The starting design is a 94-residue minibinder, and its target is a bacterial ACT domain-containing protein.

Target sequence: MAVATQKSQSDPVRQFSIFLANKAGRLLELIRILHSRQVHVVALTILDTTDSSIVRMVVDDPDQARAIFHEQAVAHTESTVVAVELGAATELPKVLSSLLEAEINILTTYAFLVRPEARPALCLNLDDNELGAQVLGRGGFKLLGQGDISR

Starting design: GTIRLSIVFLVPSSEVSEALATAKEVADALAEVFELNIRARVLNLDDEENEDGEWETYDFNNGEMDEVLEEIEDLVLSEPGTYLIQFTLTIRRR

Folding the sequences together gives this model.
Amino acid sequence: MAVATQKSQSDPVRQFSIFLANKAGRLLELIRILHSRQVHVVALTILDTTDSSIVRMVVDDPDQARAIFHEQAVAHTESTVVAVELGAATELPKVLSSLLEAEINILTTYAFLVRPEARPALCLNLDDNELGAQVLGRGGFKLLGQGDISR
Amino acid sequence: GTIRLSIVFLVPSSEVSEALATAKEVADALAEVFELNIRARVLNLDDEENEDGEWETYDFNNGEMDEVLEEIEDLVLSEPGTYLIQFTLTIRRR
């Protein structure tokens, strides 16, 4: 009896929450800086507060993004999210229904930016990310890891 | 429960129509299963006279979407630039 090689380590998609002055021009400036350093924003959502914006983003090079945020003195936090690839927009209701039927709360959800050669995908922060990933995997949905996104 | 889904586009004005069509496709698919309320927020990032970065905001349901999207297209036509457009869909069980 041989020990099977355990190959896939889960490499969950990393999300940055960054805190910017409540000026949309500052966000574009930061995205341009990221792009100039070969870091591309893959998914984005913006939550305005009274005094500032909370921007959540997924990038293709999180280590370099972190370095840039430090260089630019951008306040930020890091977390992980469940990312699911979609075949079409019609799969979106099925993803949401599967999670609701499993009584998993969806805390934050946002779509990947549309890119010419990429399939659509959805970022999910769930109250139980591990159970959510299991439920969606059993439902036949393809889950993405950071390696699927990183260059 | 209530779910909030954000869809964000960061595109030049020449690609806004395709972004809006994508948003409509998503909203229509969700409306088959759920009840929706929609907020669209639109910002021309090249508008130097908008110093405070104020968004043009539209609140509507899925039945009003074609009319709202037409208004957004008219705005974009009158003011070329790089646009940030965010749809927030508030989704509830029927």

The structures and outcomes described here all come from modelling, and none has been checked by experiment.

The binder's first strand pairs with a target strand, with Ser6 making backbone hydrogen bonds to target Thr109 and Ala111. Alongside, the binder's first helix and the following loop lay Ala29, Leu30, Val33 and Phe34 against the target helix running from Ala89 to Leu100. On another side, binder Arg41 forms a salt bridge with target Asp48, and binder Gln86 hydrogen-bonds to the backbone of target Ile46. Each mutant is built on the incumbent, the best design so far, and compared with it.

## Positions 51 and 86

Q: What does Glu51Pro + Gln86Arg do?

A: Predicted affinity holds about level, so the start remains the incumbent. On the binder's fourth strand, Arg86 keeps glutamine's hydrogen bond to target Ile46, packs against that residue and adds a salt bridge to target Asp48. Loop position 51 makes no lasting contact either way, and binder Trp55 leaves Ile46. The added contacts bring no net gain in this pairing.

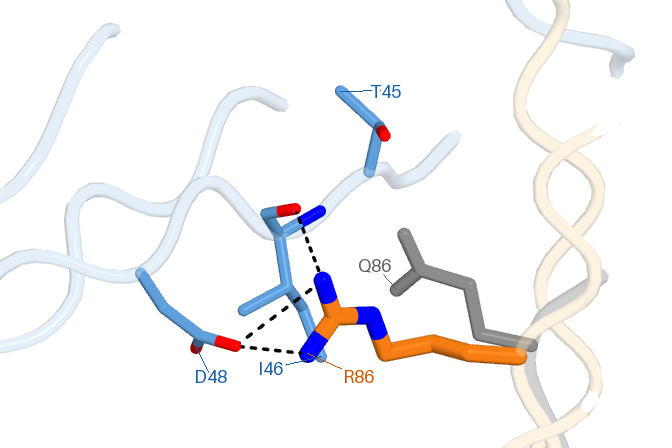
Gln86Arg beside target Thr45, Ile46 and Asp48, with the old side chain gray, the new one orange and target residues blue. Dashes in these pictures mark polar contacts in a single prediction; the text counts only contacts that most of the models share.

## Positions 8, 49 and 55

Q: How does Val8Thr + Glu49Asp + Trp55Phe fare?

A: The modelled interaction is essentially unchanged, and the incumbent stays. Threonine, shaped much like valine, preserves the first strand's packing on target Leu44 and Leu113, and hydrogen-bonds to the Leu44 backbone. In the loops, position 49 stays clear of the target and Phe55 only grazes target Ile46, suggesting that tryptophan's contact there is dispensable.

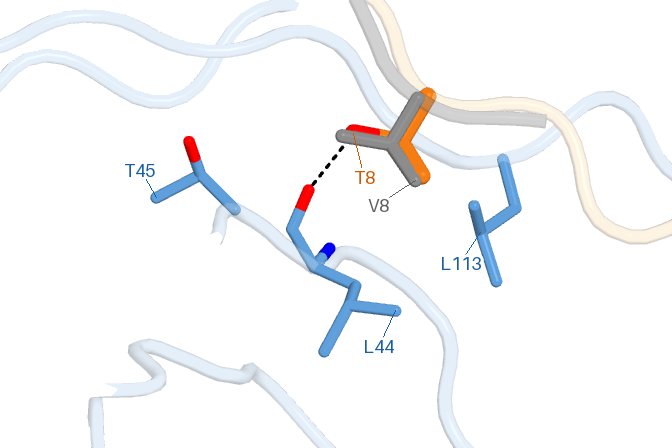
Val8Thr with target Leu44, Thr45 and Leu113.

## Positions 34 and 55

Q: What comes of Phe34His + Trp55His?

A: Predicted affinity falls sharply, and the mutant is dropped. Phe34 covers target Pro93, Leu96 and Leu100, a nonpolar patch that the smaller, more polar histidine fails to hold. His55 also loses target Ile46, but that contact has already faded without a net penalty, so position 34 is the likelier cause.

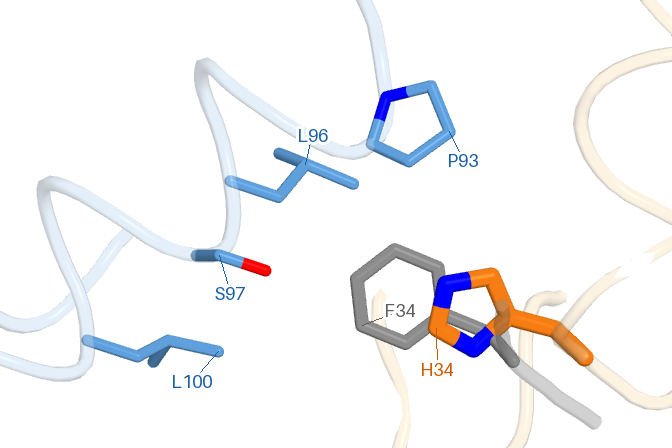
Phe34His with target Pro93, Leu96, Ser97 and Leu100.

## Positions 5, 30 and 86

Q: And Leu5Thr + Leu30Ile + Gln86Glu?

A: This is expected to be a much weaker binder and is set aside. On the first strand, Thr5 hydrogen-bonds to target Thr109 but gives up leucine's packing on target Leu92 and Tyr110. Glu86 loses the hydrogen bond to target Ile46 and puts negative charge near target Asp48. Either could be costly, while Ile30 retains leucine's partners.

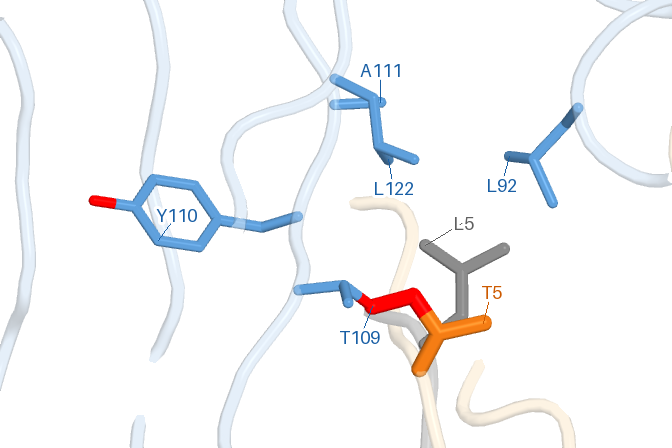
Leu5Thr with target Leu92, Thr109, Tyr110, Ala111 and Leu122.

## Positions 8, 34 and 52

Q: What is the effect of Val8Leu + Phe34Ile + Asp52Ser?

A: The modelled interaction gets far weaker, so nothing is kept. Ile34 makes none of phenylalanine's contacts, which suggests that being hydrophobic is not enough there. Leu8 trades target Leu113 for Thr45 and Ile46, and may share the blame. Loop position 52 only brushes target Asn22, before and after.

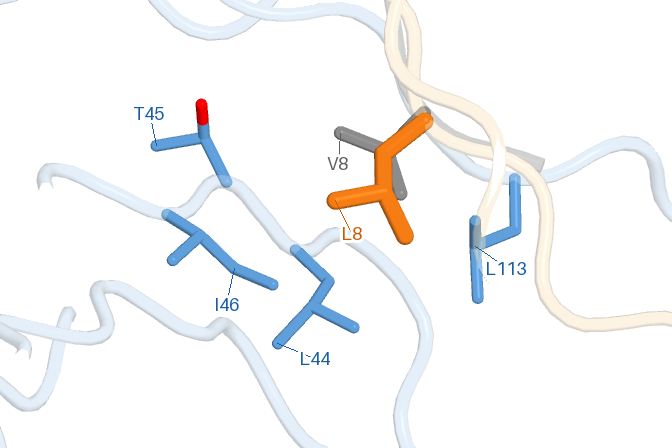
Val8Leu with target Leu44, Thr45, Ile46 and Leu113.

## Positions 4 and 26

Q: What happens with Arg4Tyr + Val26Lys?

A: Predicted affinity rises, and this mutant becomes the incumbent. On the first helix, Val26 hardly reaches target Leu92, whereas Lys26 packs against it, plausibly through the hydrocarbon part of its long side chain. Tyr4, on the first strand, only skims target Thr108 and Thr109. The contacts point toward lysine, but neither substitution is tried alone.

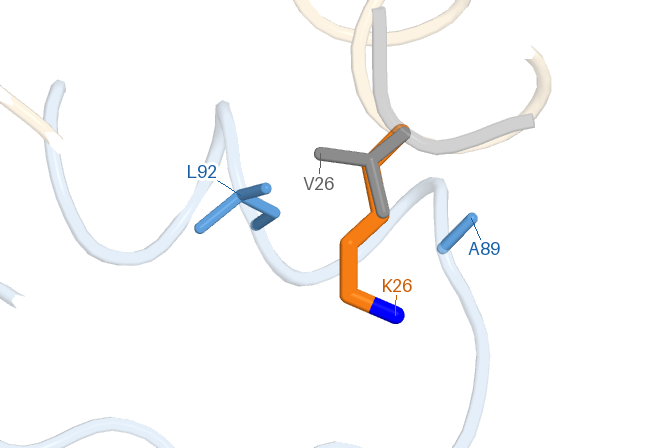
Val26Lys with target Ala89 and Leu92.

## Positions 7, 91 and 93

Q: How does Ile7Tyr + Ile91Val + Arg93Phe compare?

A: It is expected to be a far weaker binder and is discarded. Tyr7 keeps the first strand's contact with target Ala111 and adds target Leu92, while Phe93 rests on target Leu100 as arginine did. Val91 loses a faint touch on target Leu96, and binder Ile3 leaves that residue too. These modest changes do not readily explain so large a drop.

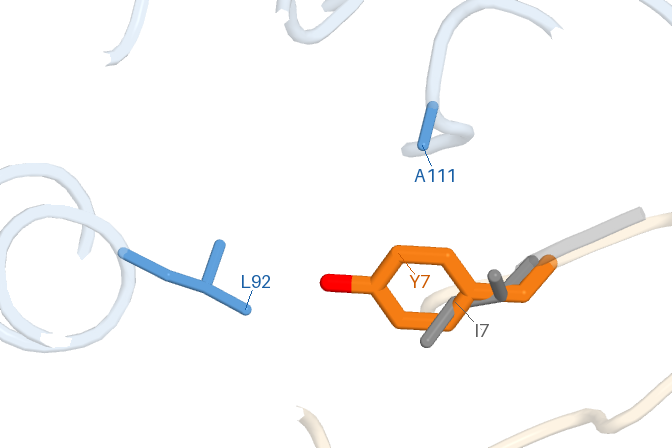
Ile7Tyr with target Leu92 and Ala111.

## Positions 26, 30 and 52

Q: What about Lys26Met + Leu30Thr + Asp52Glu?

A: Predicted affinity stays about the same, as does the incumbent. Met26 packs on target Leu92 like lysine, suggesting that reach matters more than charge. Its helix neighbour Thr30 is left just grazing target Leu92 and Pro93, so a smaller residue is tolerated there, at least alongside methionine. Glu52 remains peripheral.

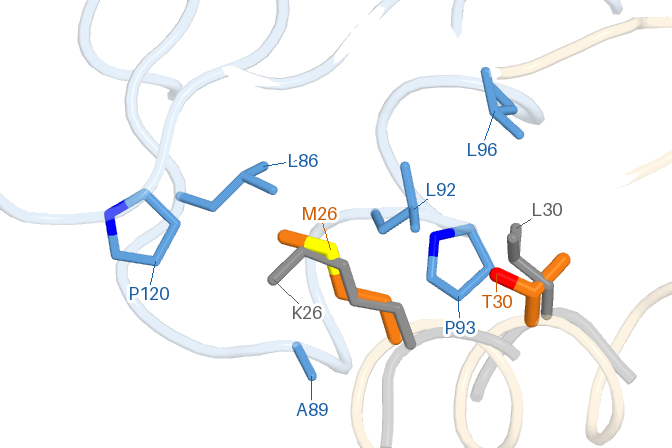
Lys26Met + Leu30Thr with target Ala89, Leu92, Pro93 and Leu96.

## Positions 7, 25 and 30

Q: Where does Ile7Met + Glu25Asn + Leu30Phe lead?

A: The modelled interaction weakens greatly, and the incumbent stands. Met7 loses target Ala111, and the shorter Asn25 loses target Ala89. Phe30 still meets target Leu92 and Pro93, but binder Leu5, Ala29 and Val33 all shed contacts with that helix. The bulky ring may be propping the surfaces apart.

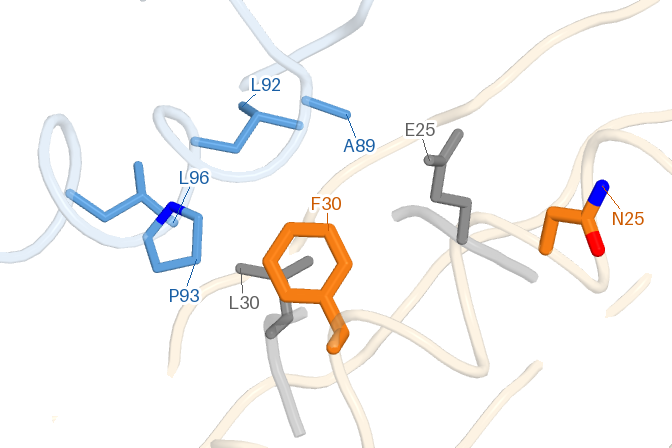
Leu30Phe + Glu25Asn with target Ala89, Leu92, Pro93 and Leu96.

## Positions 25, 29 and 34

Q: What does Glu25Asp + Ala29Val + Phe34Pro do?

A: Predicted affinity falls steeply, and none of these is retained. Val29 adds contact with target Pro93, but Asp25 no longer reaches target Ala89 and Pro34 abandons phenylalanine's patch. Binder Ile7, Lys26 and Val33 lose contacts too, as if the helix were seated less snugly.

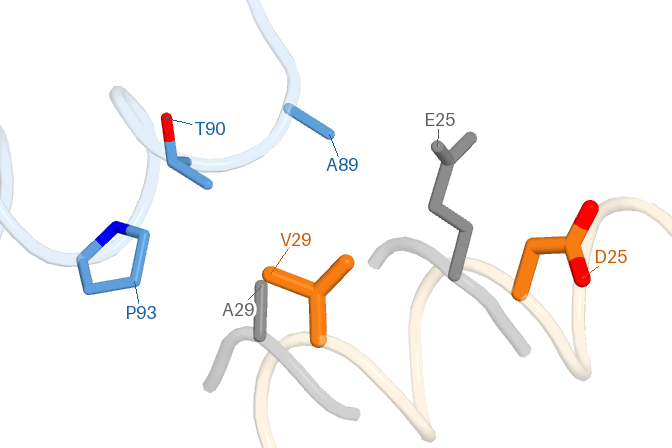
Ala29Val + Glu25Asp with target Ala89, Thr90 and Pro93.

## Positions 5 and 30

Q: How does Leu5Ile + Leu30Arg fare?

A: The expected result is a much weaker binder, which is not kept. Ile5 lets go of target Tyr110, and Arg30 of target Pro93, while binder Ile3, Glu25 and Lys26 also lose packing. Isoleucine's different branching may fit poorly, and arginine brings a large charged group to a nonpolar surface.

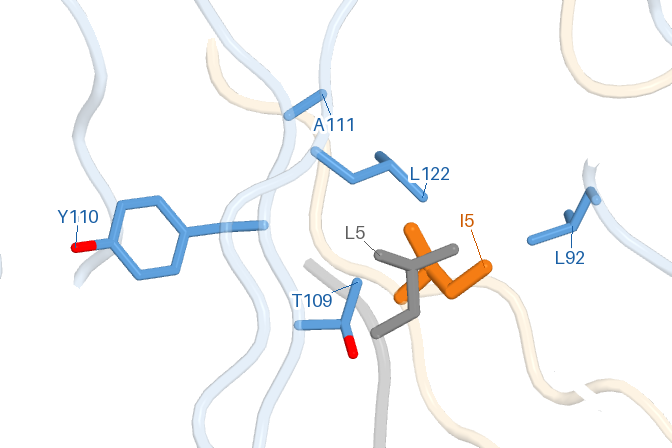
Leu5Ile with target Leu92, Thr109, Tyr110, Ala111 and Leu122.

## Positions 2, 6 and 30

Q: What follows from Thr2Met + Ser6Tyr + Leu30Lys?

A: The modelled interaction gets much weaker, leaving the incumbent in place. Tyr6 preserves the strand pairing but swaps serine's hydrogen bond to target Thr45 for packing on Thr45 and Leu47. Lys30 loses target Pro93, and binder Ile3 and Leu5 lose hydrophobic contacts. With Met2 away from the interface, bulk at 6 and a long charged chain at 30 are the likely culprits.

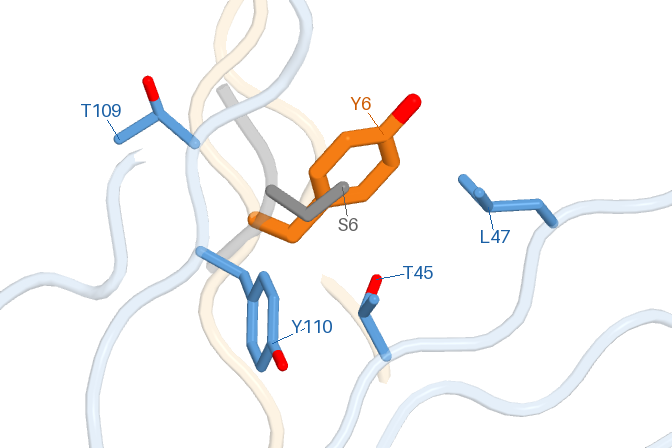
Ser6Tyr with target Thr45, Leu47, Thr109 and Tyr110.

## Positions 29 and 86

Q: And Ala29Ser + Gln86Glu?

A: Predicted affinity falls, and the mutant is passed over. Ser29 replaces alanine's packing on target Ala89 with a hydrogen bond to its backbone. Glu86 again loses the bond to target Ile46, probably because a carboxylate cannot donate one, and may also be repelled by target Asp48.

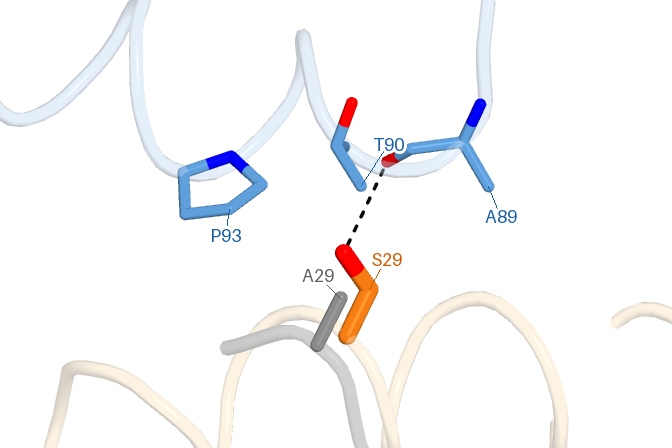
Ala29Ser with target Ala89, Thr90 and Pro93.

## Positions 34 and 41

Q: What is the effect of Phe34Val + Arg41Tyr?

A: This one is expected to be a far weaker binder, so the incumbent holds. Val34 leaves the patch around target Leu96. On the second strand, Tyr41 forfeits arginine's salt bridge to target Asp48 and its hydrogen bond to the target Ile46 backbone. Two separate anchors go at once, and their costs cannot be separated.

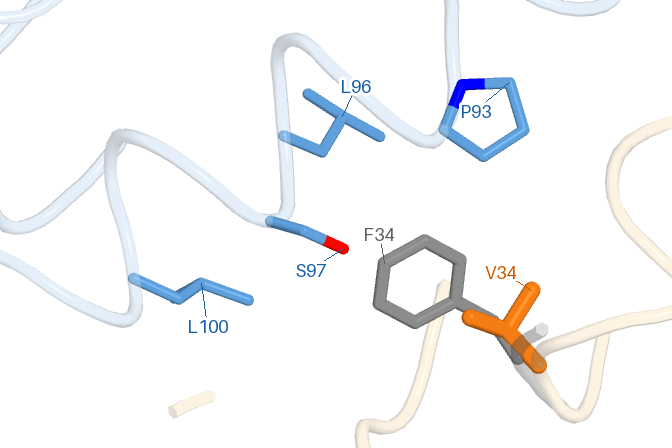
Phe34Val with target Pro93, Leu96, Ser97 and Leu100.

## Positions 22, 37 and 86

Q: What happens with Thr22Asp + Asn37Asp + Gln86Arg?

A: The modelled interaction gets stronger, making this the new incumbent. Asp22, on the first helix, gains contact with target Val114, while Asp37 stays off the target. Arg86 keeps glutamine's contacts with target Ile46 and adds a salt bridge to target Asp48, as binder Trp55 withdraws from both. Gln86Arg brought no net gain earlier, so the accompanying substitutions probably matter.

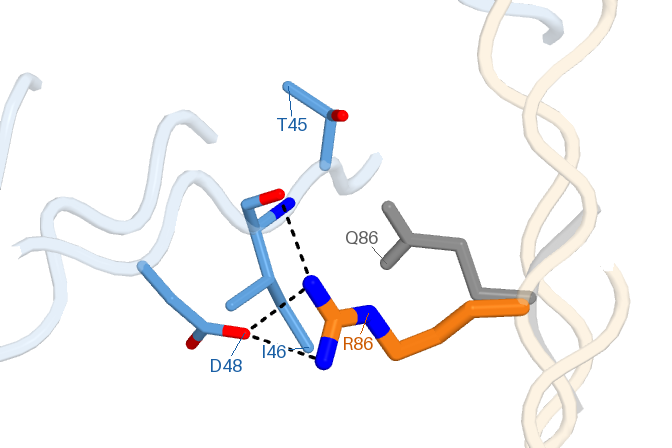
Gln86Arg with target Thr45, Ile46 and Asp48.

## What the target wants

The best design carries Arg4Tyr + Thr22Asp + Val26Lys + Asn37Asp + Gln86Arg. Its interface is modelled with confidence, and its predicted affinity is far above that of the start.

Final design: GTIYLSIVFLVPSSEVSEALADAKEKADALAEVFELDIRARVLNLDDEENEDGEWETYDFNNGEMDEVLEEIEDLVLSEPGTYLIRFTLTIRRR

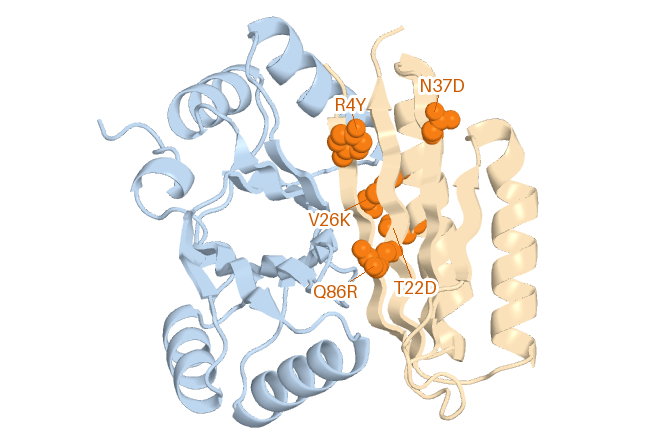
The final complex, with the target pale blue, the binder pale orange and side chains that differ from the start as orange spheres.

Every mutant combines substitutions, so these preferences are inferred. The predictions favor a binder strand paired with target Thr109 and Ala111, carrying leucine at 5, a small hydrogen-bonding serine at 6, isoleucine at 7 and a compact valine or threonine at 8.

Against the target helix, they favor phenylalanine at binder position 34, since every mutant replacing it fares far worse. A long lysine or methionine at 26 reaches target Leu92, while Glu25 and Ala29 cover target Ala89. Position 30 suits leucine and can tolerate threonine, but aromatic or long charged residues appear only in much poorer designs.

Near target Ile46 and Asp48, the predictions favor arginine at binder position 41 and a hydrogen-bond donor, arginine or glutamine, at 86. They argue against glutamate at 86, and against trading nonpolar packing for an extra hydrogen bond.